# Fitting a nanobody to an HPr domain

The surface this nanobody covers is mostly helical, with valine, leucine and methionine side chains lying beside a few polar ones. It belongs to an HPr domain-containing protein from Coriobacteriia.

The target sequence, possibly one domain of that protein: MVELPCEITDPLGLHVQLAVLLASEAARWRSRVTLEHAGRTVDAKQTLELMMLGVRTGQHVVVRVEGADEATASVAIEKLLKTF

The starting nanobody: EVQLVESGGGVVQPGGSLRLSCAASGFTLKNFIMYWYRQAAGIERELIAAIDSRDNTAYVDSVKGRFTISRDNSENTMYLQMNSLRAEDTGLYYCARLDIYRIGGRILVDEIWGQGTLVTVSS

Folding the sequences together gives this model.
Amino acid sequence: MVELPCEITDPLGLHVQLAVLLASEAARWRSRVTLEHAGRTVDAKQTLELMMLGVRTGQHVVVRVEGADEATASVAIEKLLKTF
Amino acid sequence: EVQLVESGGGVVQPGGSLRLSCAASGFTLKNFIMYWYRQAAGIERELIAAIDSRDNTAYVDSVKGRFTISRDNSENTMYLQMNSLRAEDTGLYYCARLDIYRIGGRILVDEIWGQGTLVTVSS
Repeated sequence: MVELPCEITDPLGLHVQLAVLLASEAARWRSRVTLEHAGRTVDAKQTLELMMLGVRTGQHVVVRVEGADEATASVAIEKLLKTF
Repeated sequence: EVQLVESGGGVVQPGGSLRLSCAASGFTLKNFIMYWYRQAAGIERELIAAIDSRDNTAYVDSVKGRFTISRDNSENTMYLQMNSLRAEDTGLYYCARLDIYRIGGRILVDEIWGQGTLVTVSS
């Protein structure tokens, strides 16, 4: 399992475009990808669940990647998260 | 041609209930993910609930257990049942259709919004 802590810096938080980007990237991989915010964990492959967390600018999340392809998936996902 | 019209807003006391309607024209509501947003004075619109084409629903924590999103396909209308209303629920409520598509390597969101319906929760 790979843990990827991230601060959301986009002025609109984890809004629909960022949620789609993350869900689309996560869906490319067989690993489970989850996002945790403030003690709540959702499936990061589900755009709607990501949006419903209500993550605002300046708030922190932890993305977790677990599965057979976790090493490769986590590199791709971390690269995306650094733009958030 | 494509329009969303909200109705059902009004003034209620804390603990009260309201049912909002979102009537769609120019498209079939069931075929899209539909959203409810609200906007309190001086802040940006916030997402509160959604329903997809398979009737899966999702809510933000602040409304879970109090609000219920639903759809009547025969009337092409989406609803938001709001129970146990609090002063913090006061705001302008919008329904929206957000279409997400790719052009090249870019993600674009095409947004269709209604004009909003005002909900005021006050004693």

All structures and binding changes here come from computational prediction, and none is measured. Each trial mutates the current lead, the best nanobody so far. Numbering runs sequentially along each chain, without an antibody scheme.

## CDR2, away from the target

Is the Asn56 to Ser variant going to bind the target worse? No, it is predicted to bind about equally. Neither side chain makes steady contact with the target, which probably explains the indifference. The starting design remains the current lead.

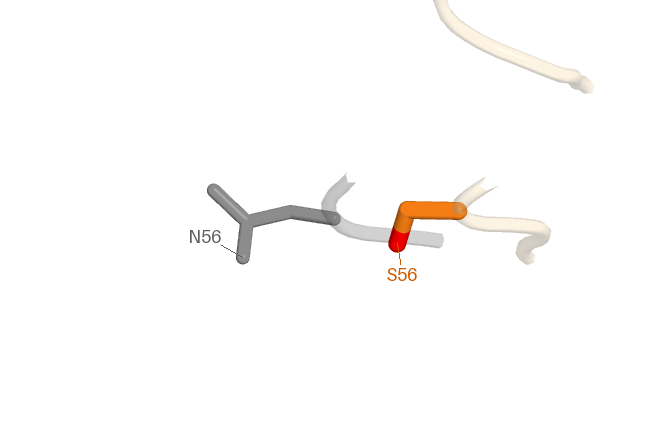
Asn56 to Ser, with the old side chain gray and the new one orange; target residues, blue in close-ups, are too distant to appear. These views use one predicted model apiece and draw its polar contacts as dashes; some don't hold up in repeat predictions, and the text doesn't count them.

## CDR3 and the helix from target Val16 to Ser24

Ile100 to Val: keep or toss? Toss, since predicted binding worsens. Ile100 rests against the target's Val20, whereas the valine variant cannot be placed confidently on the target. Valine is just one carbon smaller, so this hydrophobic contact may need isoleucine's full reach.

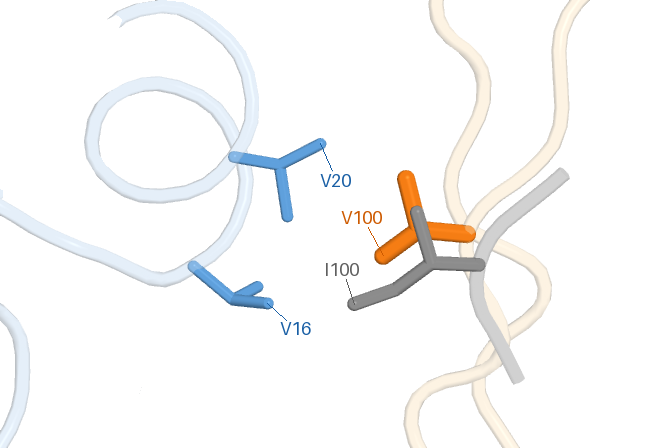
Ile100 to Val, with target Val16 and Val20.

Do Asp99 to Glu, Arg102 to Tyr and Val109 to Phe together raise, lower or preserve binding? They lower predicted binding and are dropped. Beforehand, Asp99 has no steady partner, Arg102 grazes the target's Ser24, and Val109 lies against its Val16 and Gln17. The variant has no reliable binding arrangement, and this trial cannot single out a culprit.

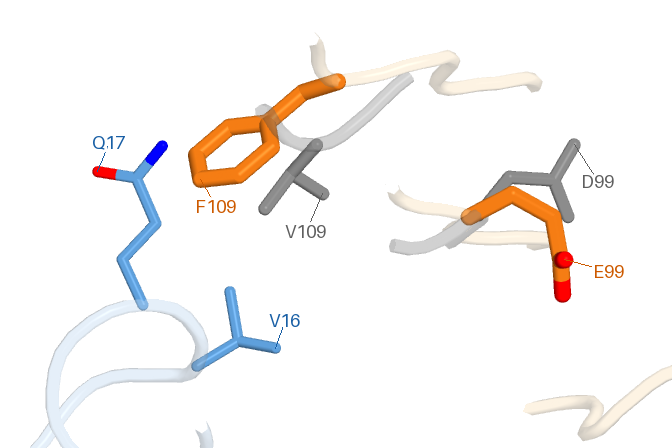
Val109 to Phe and Asp99 to Glu, overlaid on the earlier pose, with target Val16 and Gln17.

Is a variant with only Arg102 to Tyr worse at binding than the current lead? No, it is predicted to be better, and it becomes the current lead. Where arginine only brushes the target's Ser24, tyrosine forms a hydrogen bond with it. That bond is a tempting explanation, but the gain may come simply from removing a long, positively charged side chain.

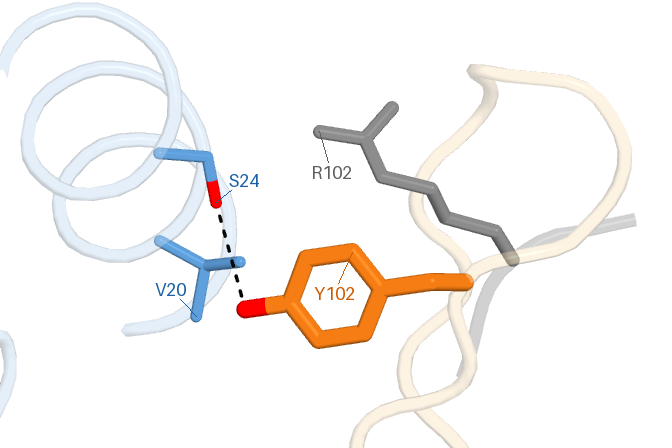
Arg102 to Tyr, with target Val20 and Ser24.

Could Val109 to Phe, added alone, weaken the interaction? Yes, it is predicted to, so valine stays. Val109 fits against the target's Val16 and Gln17, while the phenylalanine variant finds no convincing placement. The interface, as arranged in this design, may not accommodate the larger ring.

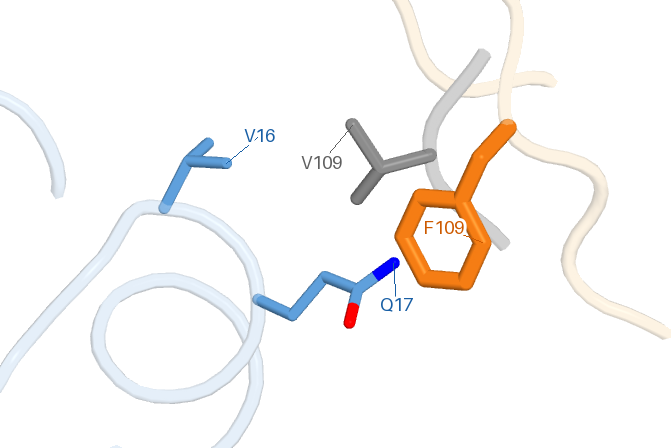
Val109 to Phe, overlaid on the earlier pose, with target Val16 and Gln17.

Is the Leu98 to Asp variant going to bind worse? Yes, far worse in the prediction, and it is discarded. Leu98 presses on the target's Val16, and with aspartate no dependable complex emerges. The likely cost is losing a hydrophobic contact while pushing a charge against a nonpolar surface.

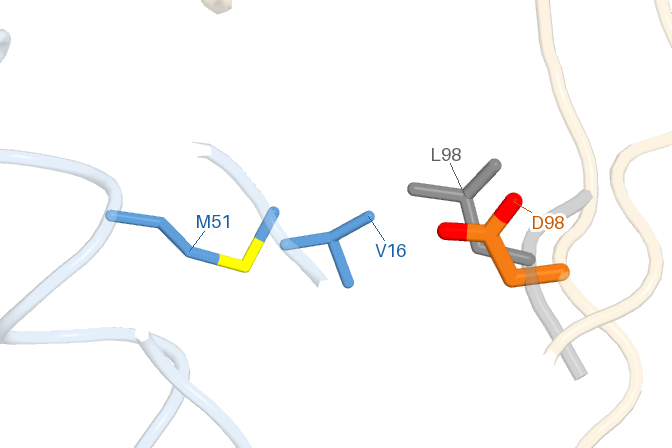
Leu98 to Asp, overlaid on the earlier pose, with target Val16 and Met51.

## CDR2 and the middle of CDR3

Ala50 to Tyr, Ala58 to Ile and Tyr102 to His: keep or toss? Either, as predicted binding is about the same, and the current lead stands. Ala50 touches the target's Leu48, and tyrosine adds its Met52. Ala58 touches both, while isoleucine holds only Met52. Histidine reduces the hydrogen bond with target Ser24 to a glancing contact.

Elsewhere, binder Tyr35 gains target Leu48, binder Glu44 forms a backbone hydrogen bond with target Arg56, and binder Glu111 hydrogen-bonds to target Gln17. Gains and losses may cancel.

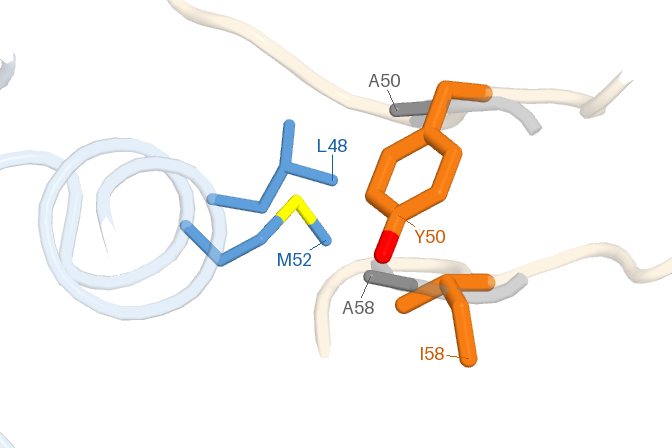
Ala50 to Tyr and Ala58 to Ile, with target Leu48 and Met52.

Does Arg106 to Glu raise, lower or preserve binding? It preserves predicted binding and is not carried forward. Neither residue steadily touches the target, which is probably why even a charge reversal is tolerated.

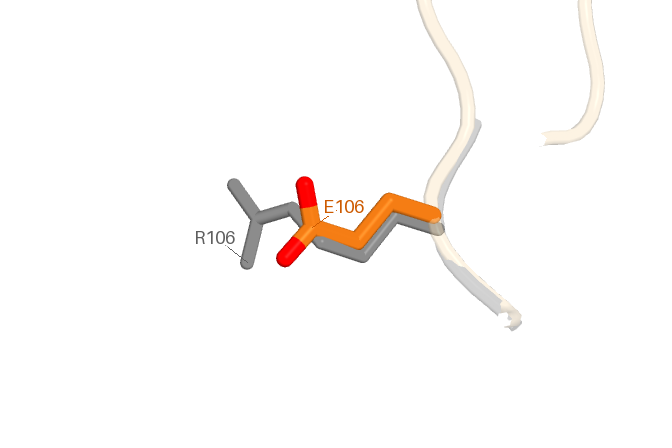
Arg106 to Glu, with no target residue near enough to draw.

Is the Tyr102 to Pro variant worse at binding than the current lead? No, it is computed to be equivalent, and tyrosine stays. Proline gives up the hydrogen bond to the target's Ser24 and makes no lasting contact in its place. This suggests that the earlier gain owes more to losing arginine than to forming that bond.

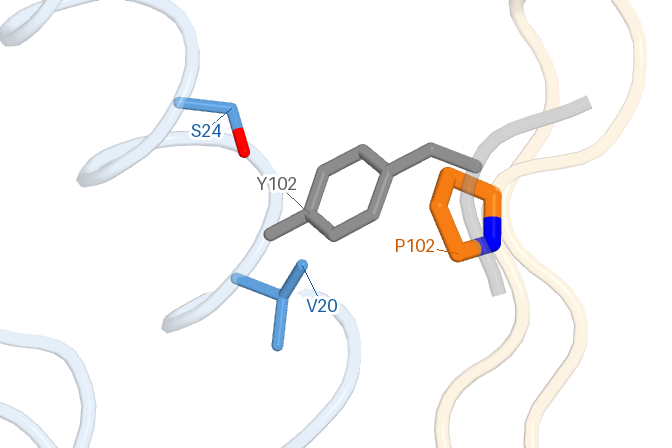
Tyr102 to Pro, with target Val20 and Ser24.

Could Ile107 to Arg weaken the interaction? Yes, it is expected to weaken it greatly, so isoleucine stays. Ile107 covers the target's Val20 and Leu21, and the arginine variant has no trustworthy pose. A charged group that prefers water is probably a poor partner for these two hydrocarbon side chains.

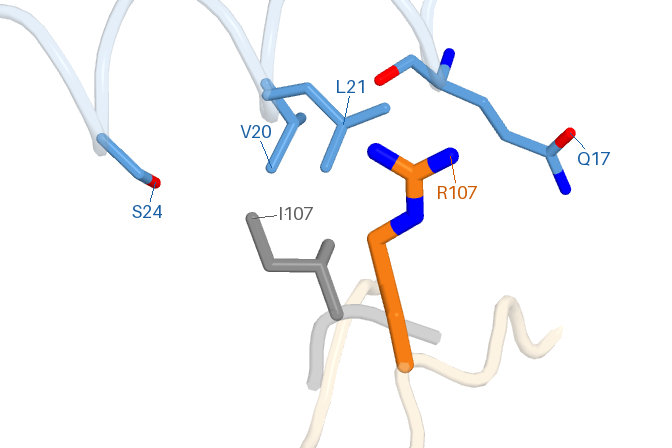
Ile107 to Arg, overlaid on the earlier pose, with target Gln17, Val20, Leu21 and Ser24.

## Around target Leu48, Met51 and Met52

Is the Tyr35 to Ile variant going to bind worse? No, it is predicted to bind far better and becomes the current lead. At this CDR1 position, both side chains contact the target's Met51, but their surroundings differ. Binder Ile33 and Asp52 now reach target Leu48, and binder Val109 reaches target Val20.

Meanwhile, binder Ala50, Asp61 and Ile107 lose their packing against target Leu48, Arg40 and Val20, respectively. The smaller, branched side chain may let the whole nanobody settle into a better fit.

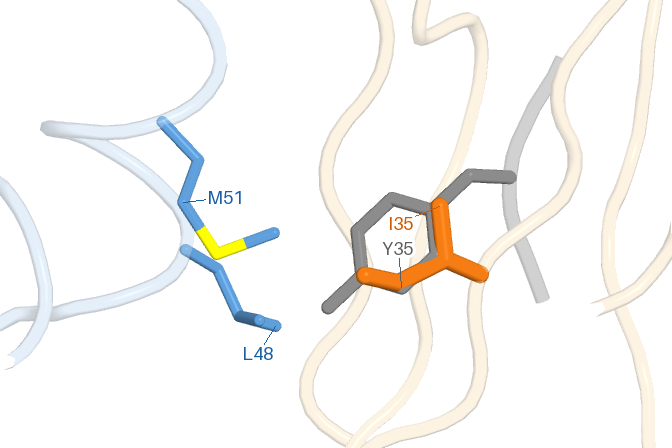
Tyr35 to Ile, with target Leu48 and Met51.

Ala58 to Arg: keep or toss? Toss, because modelled binding worsens. Arginine retains alanine's contacts with the target's Leu48 and Met52 and adds a salt bridge to its Glu49. These contacts look favorable and do not explain the loss.

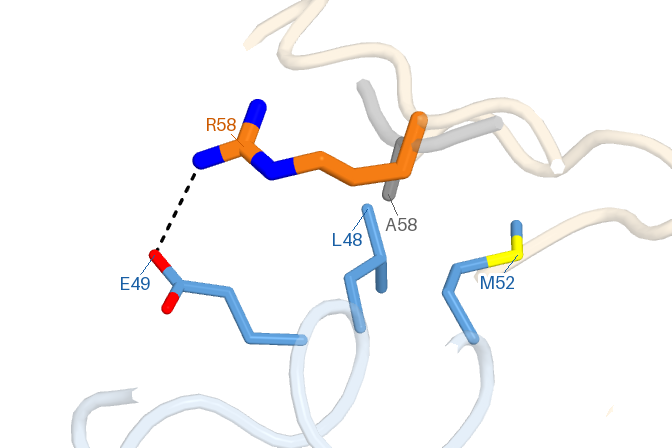
Ala58 to Arg, with target Leu48, Glu49 and Met52.

## Across both target helices

Do Leu29 to Ser, Ala58 to Arg and Val109 to Phe together raise, lower or preserve binding? They raise predicted binding greatly, and all three enter the current lead. Position 29 has no steady target contact before or after. Arg58 keeps the target's Leu48 and Met52, and both packs against and forms a salt bridge with its Glu49. Phe109 keeps valine's contacts with target Gln17 and Val20 and extends to Leu21.

Binder Ile33, Ile35 and Leu98 also gain target Met51, Val16 and Gln17, respectively. Two of these mutations are setbacks when tried singly, so context evidently matters. Perhaps the fit around Ile35 now leaves room for the ring, though this trial cannot apportion credit.

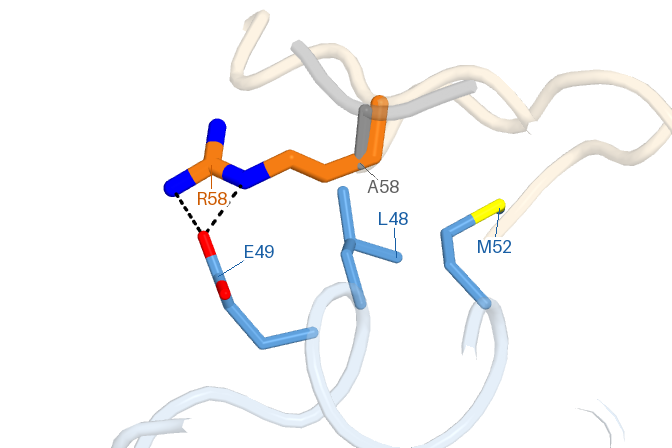
Ala58 to Arg within the triple mutation, with target Leu48, Glu49 and Met52.

Is the Arg58 to His variant worse at binding than the current lead? Yes, it is predicted to be worse, and arginine stays. Histidine still meets the target's Leu48 and Met52 but loses Glu49, and binder Ile33 slips off target Met51. Arginine's length and charge seem useful in this design, even though the salt bridge brings no net gain in the earlier setting.

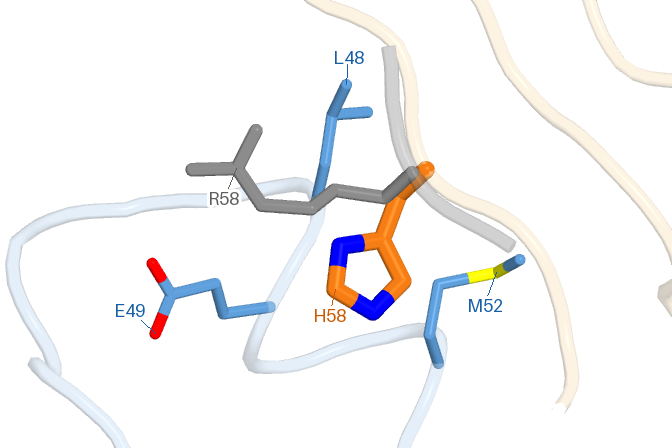
Arg58 to His, with target Leu48, Glu49 and Met52.

Could reverting Phe109 to Val weaken the interaction? Yes, predicted binding falls sharply, so phenylalanine stays. Valine holds the target's Gln17 and Val20 but misses Leu21, while binder Ile35 and Leu98 lose target Val16 and Gln17, respectively. This isolates the ring as an important contributor here, probably through both its own packing and its effect on neighbors.

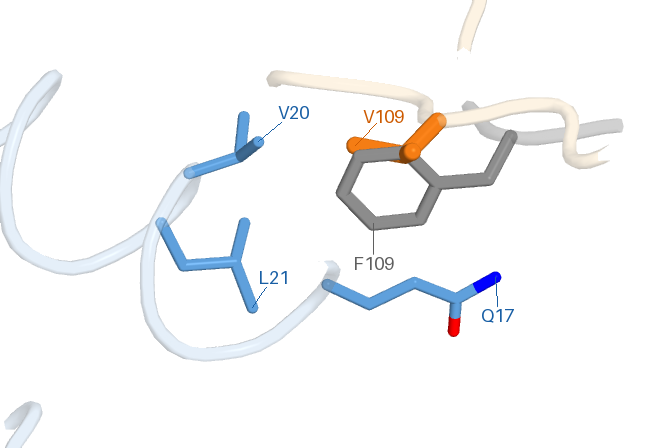
Phe109 to Val, with target Gln17, Val20 and Leu21.

Is the Tyr102 to Phe variant going to bind worse? No, about equally by prediction, and the current lead is unchanged. By now tyrosine only skims the target's Val20 and Ser24, and phenylalanine skims Ser24 alone. The hydroxyl appears dispensable.

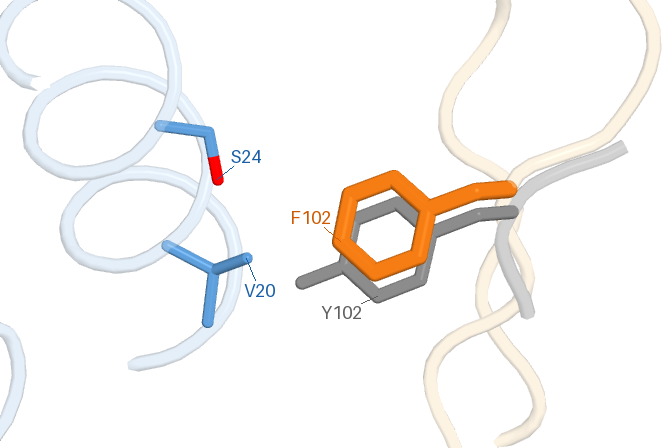
Tyr102 to Phe, with target Val20 and Ser24.

Ala50 to Lys, Asp52 to Thr and Ile107 to Tyr: keep or toss? Toss, as computed binding is far worse. In the current lead, Ala50 lightly touches the target's Leu48, Met51 and Met52, Asp52 grazes its Leu48, and Ile107 sits against its Leu21. The variant yields no credible complex. A charge beside the hydrophobic patch or a crowding ring could be responsible, but no mutation is tested alone.

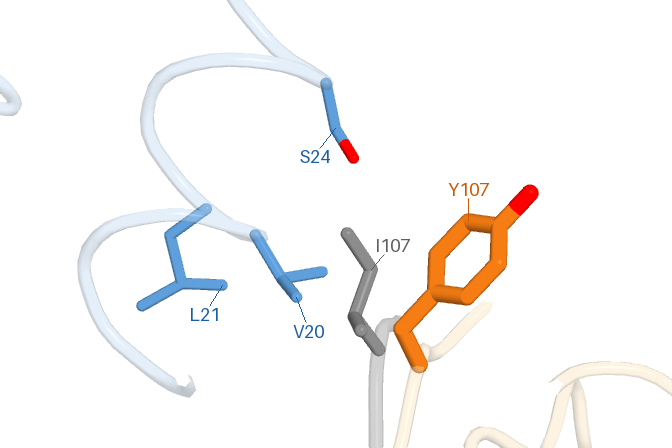
Ile107 to Tyr, overlaid on the earlier pose, with target Val20, Leu21 and Ser24.

## The whole interface

The best design carries Leu29 to Ser, Tyr35 to Ile, Ala58 to Arg, Arg102 to Tyr and Val109 to Phe. Its interface is modelled with confidence, and it is predicted to bind far better than the start.

Its sequence: EVQLVESGGGVVQPGGSLRLSCAASGFTSKNFIMIWYRQAAGIERELIAAIDSRDNTRYVDSVKGRFTISRDNSENTMYLQMNSLRAEDTGLYYCARLDIYYIGGRILFDEIWGQGTLVTVSS

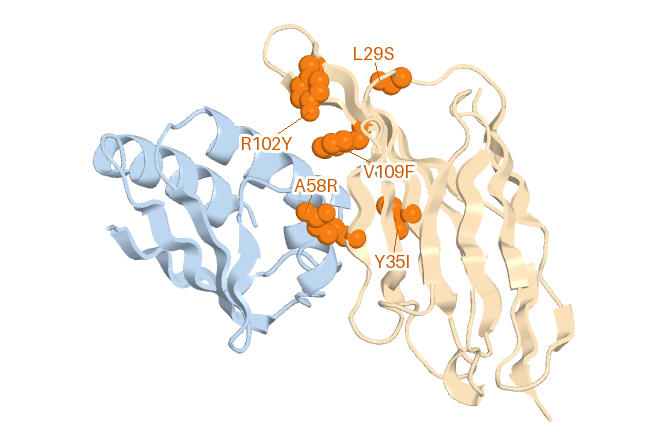
The final complex, with the target pale blue, the binder pale orange and side chains that differ from the start as orange spheres.

The predictions favor a binder that covers both helical patches with hydrophobic side chains. On one, binder Ile33, Ile35 and framework Leu47 share the target's Thr47, Leu48, Met51 and Met52, with isoleucine much preferred to tyrosine at 35. On the other, binder Leu98, Ile100, Ile107 and Phe109 cover target Val16, Gln17, Val20 and Leu21. Binder Arg58 and Glu111 add polar links to target Glu49 and Gln17. Arg58 and Phe109 are favored only in the final combination, so neither should be assumed to transfer alone.

The predictions argue against putting charges at binder positions 98 and 107, shortening Ile100, or shrinking Phe109 once it fits. They leave more freedom at 56 and 106, and at 102, where the alternatives tried all appear preferable to arginine.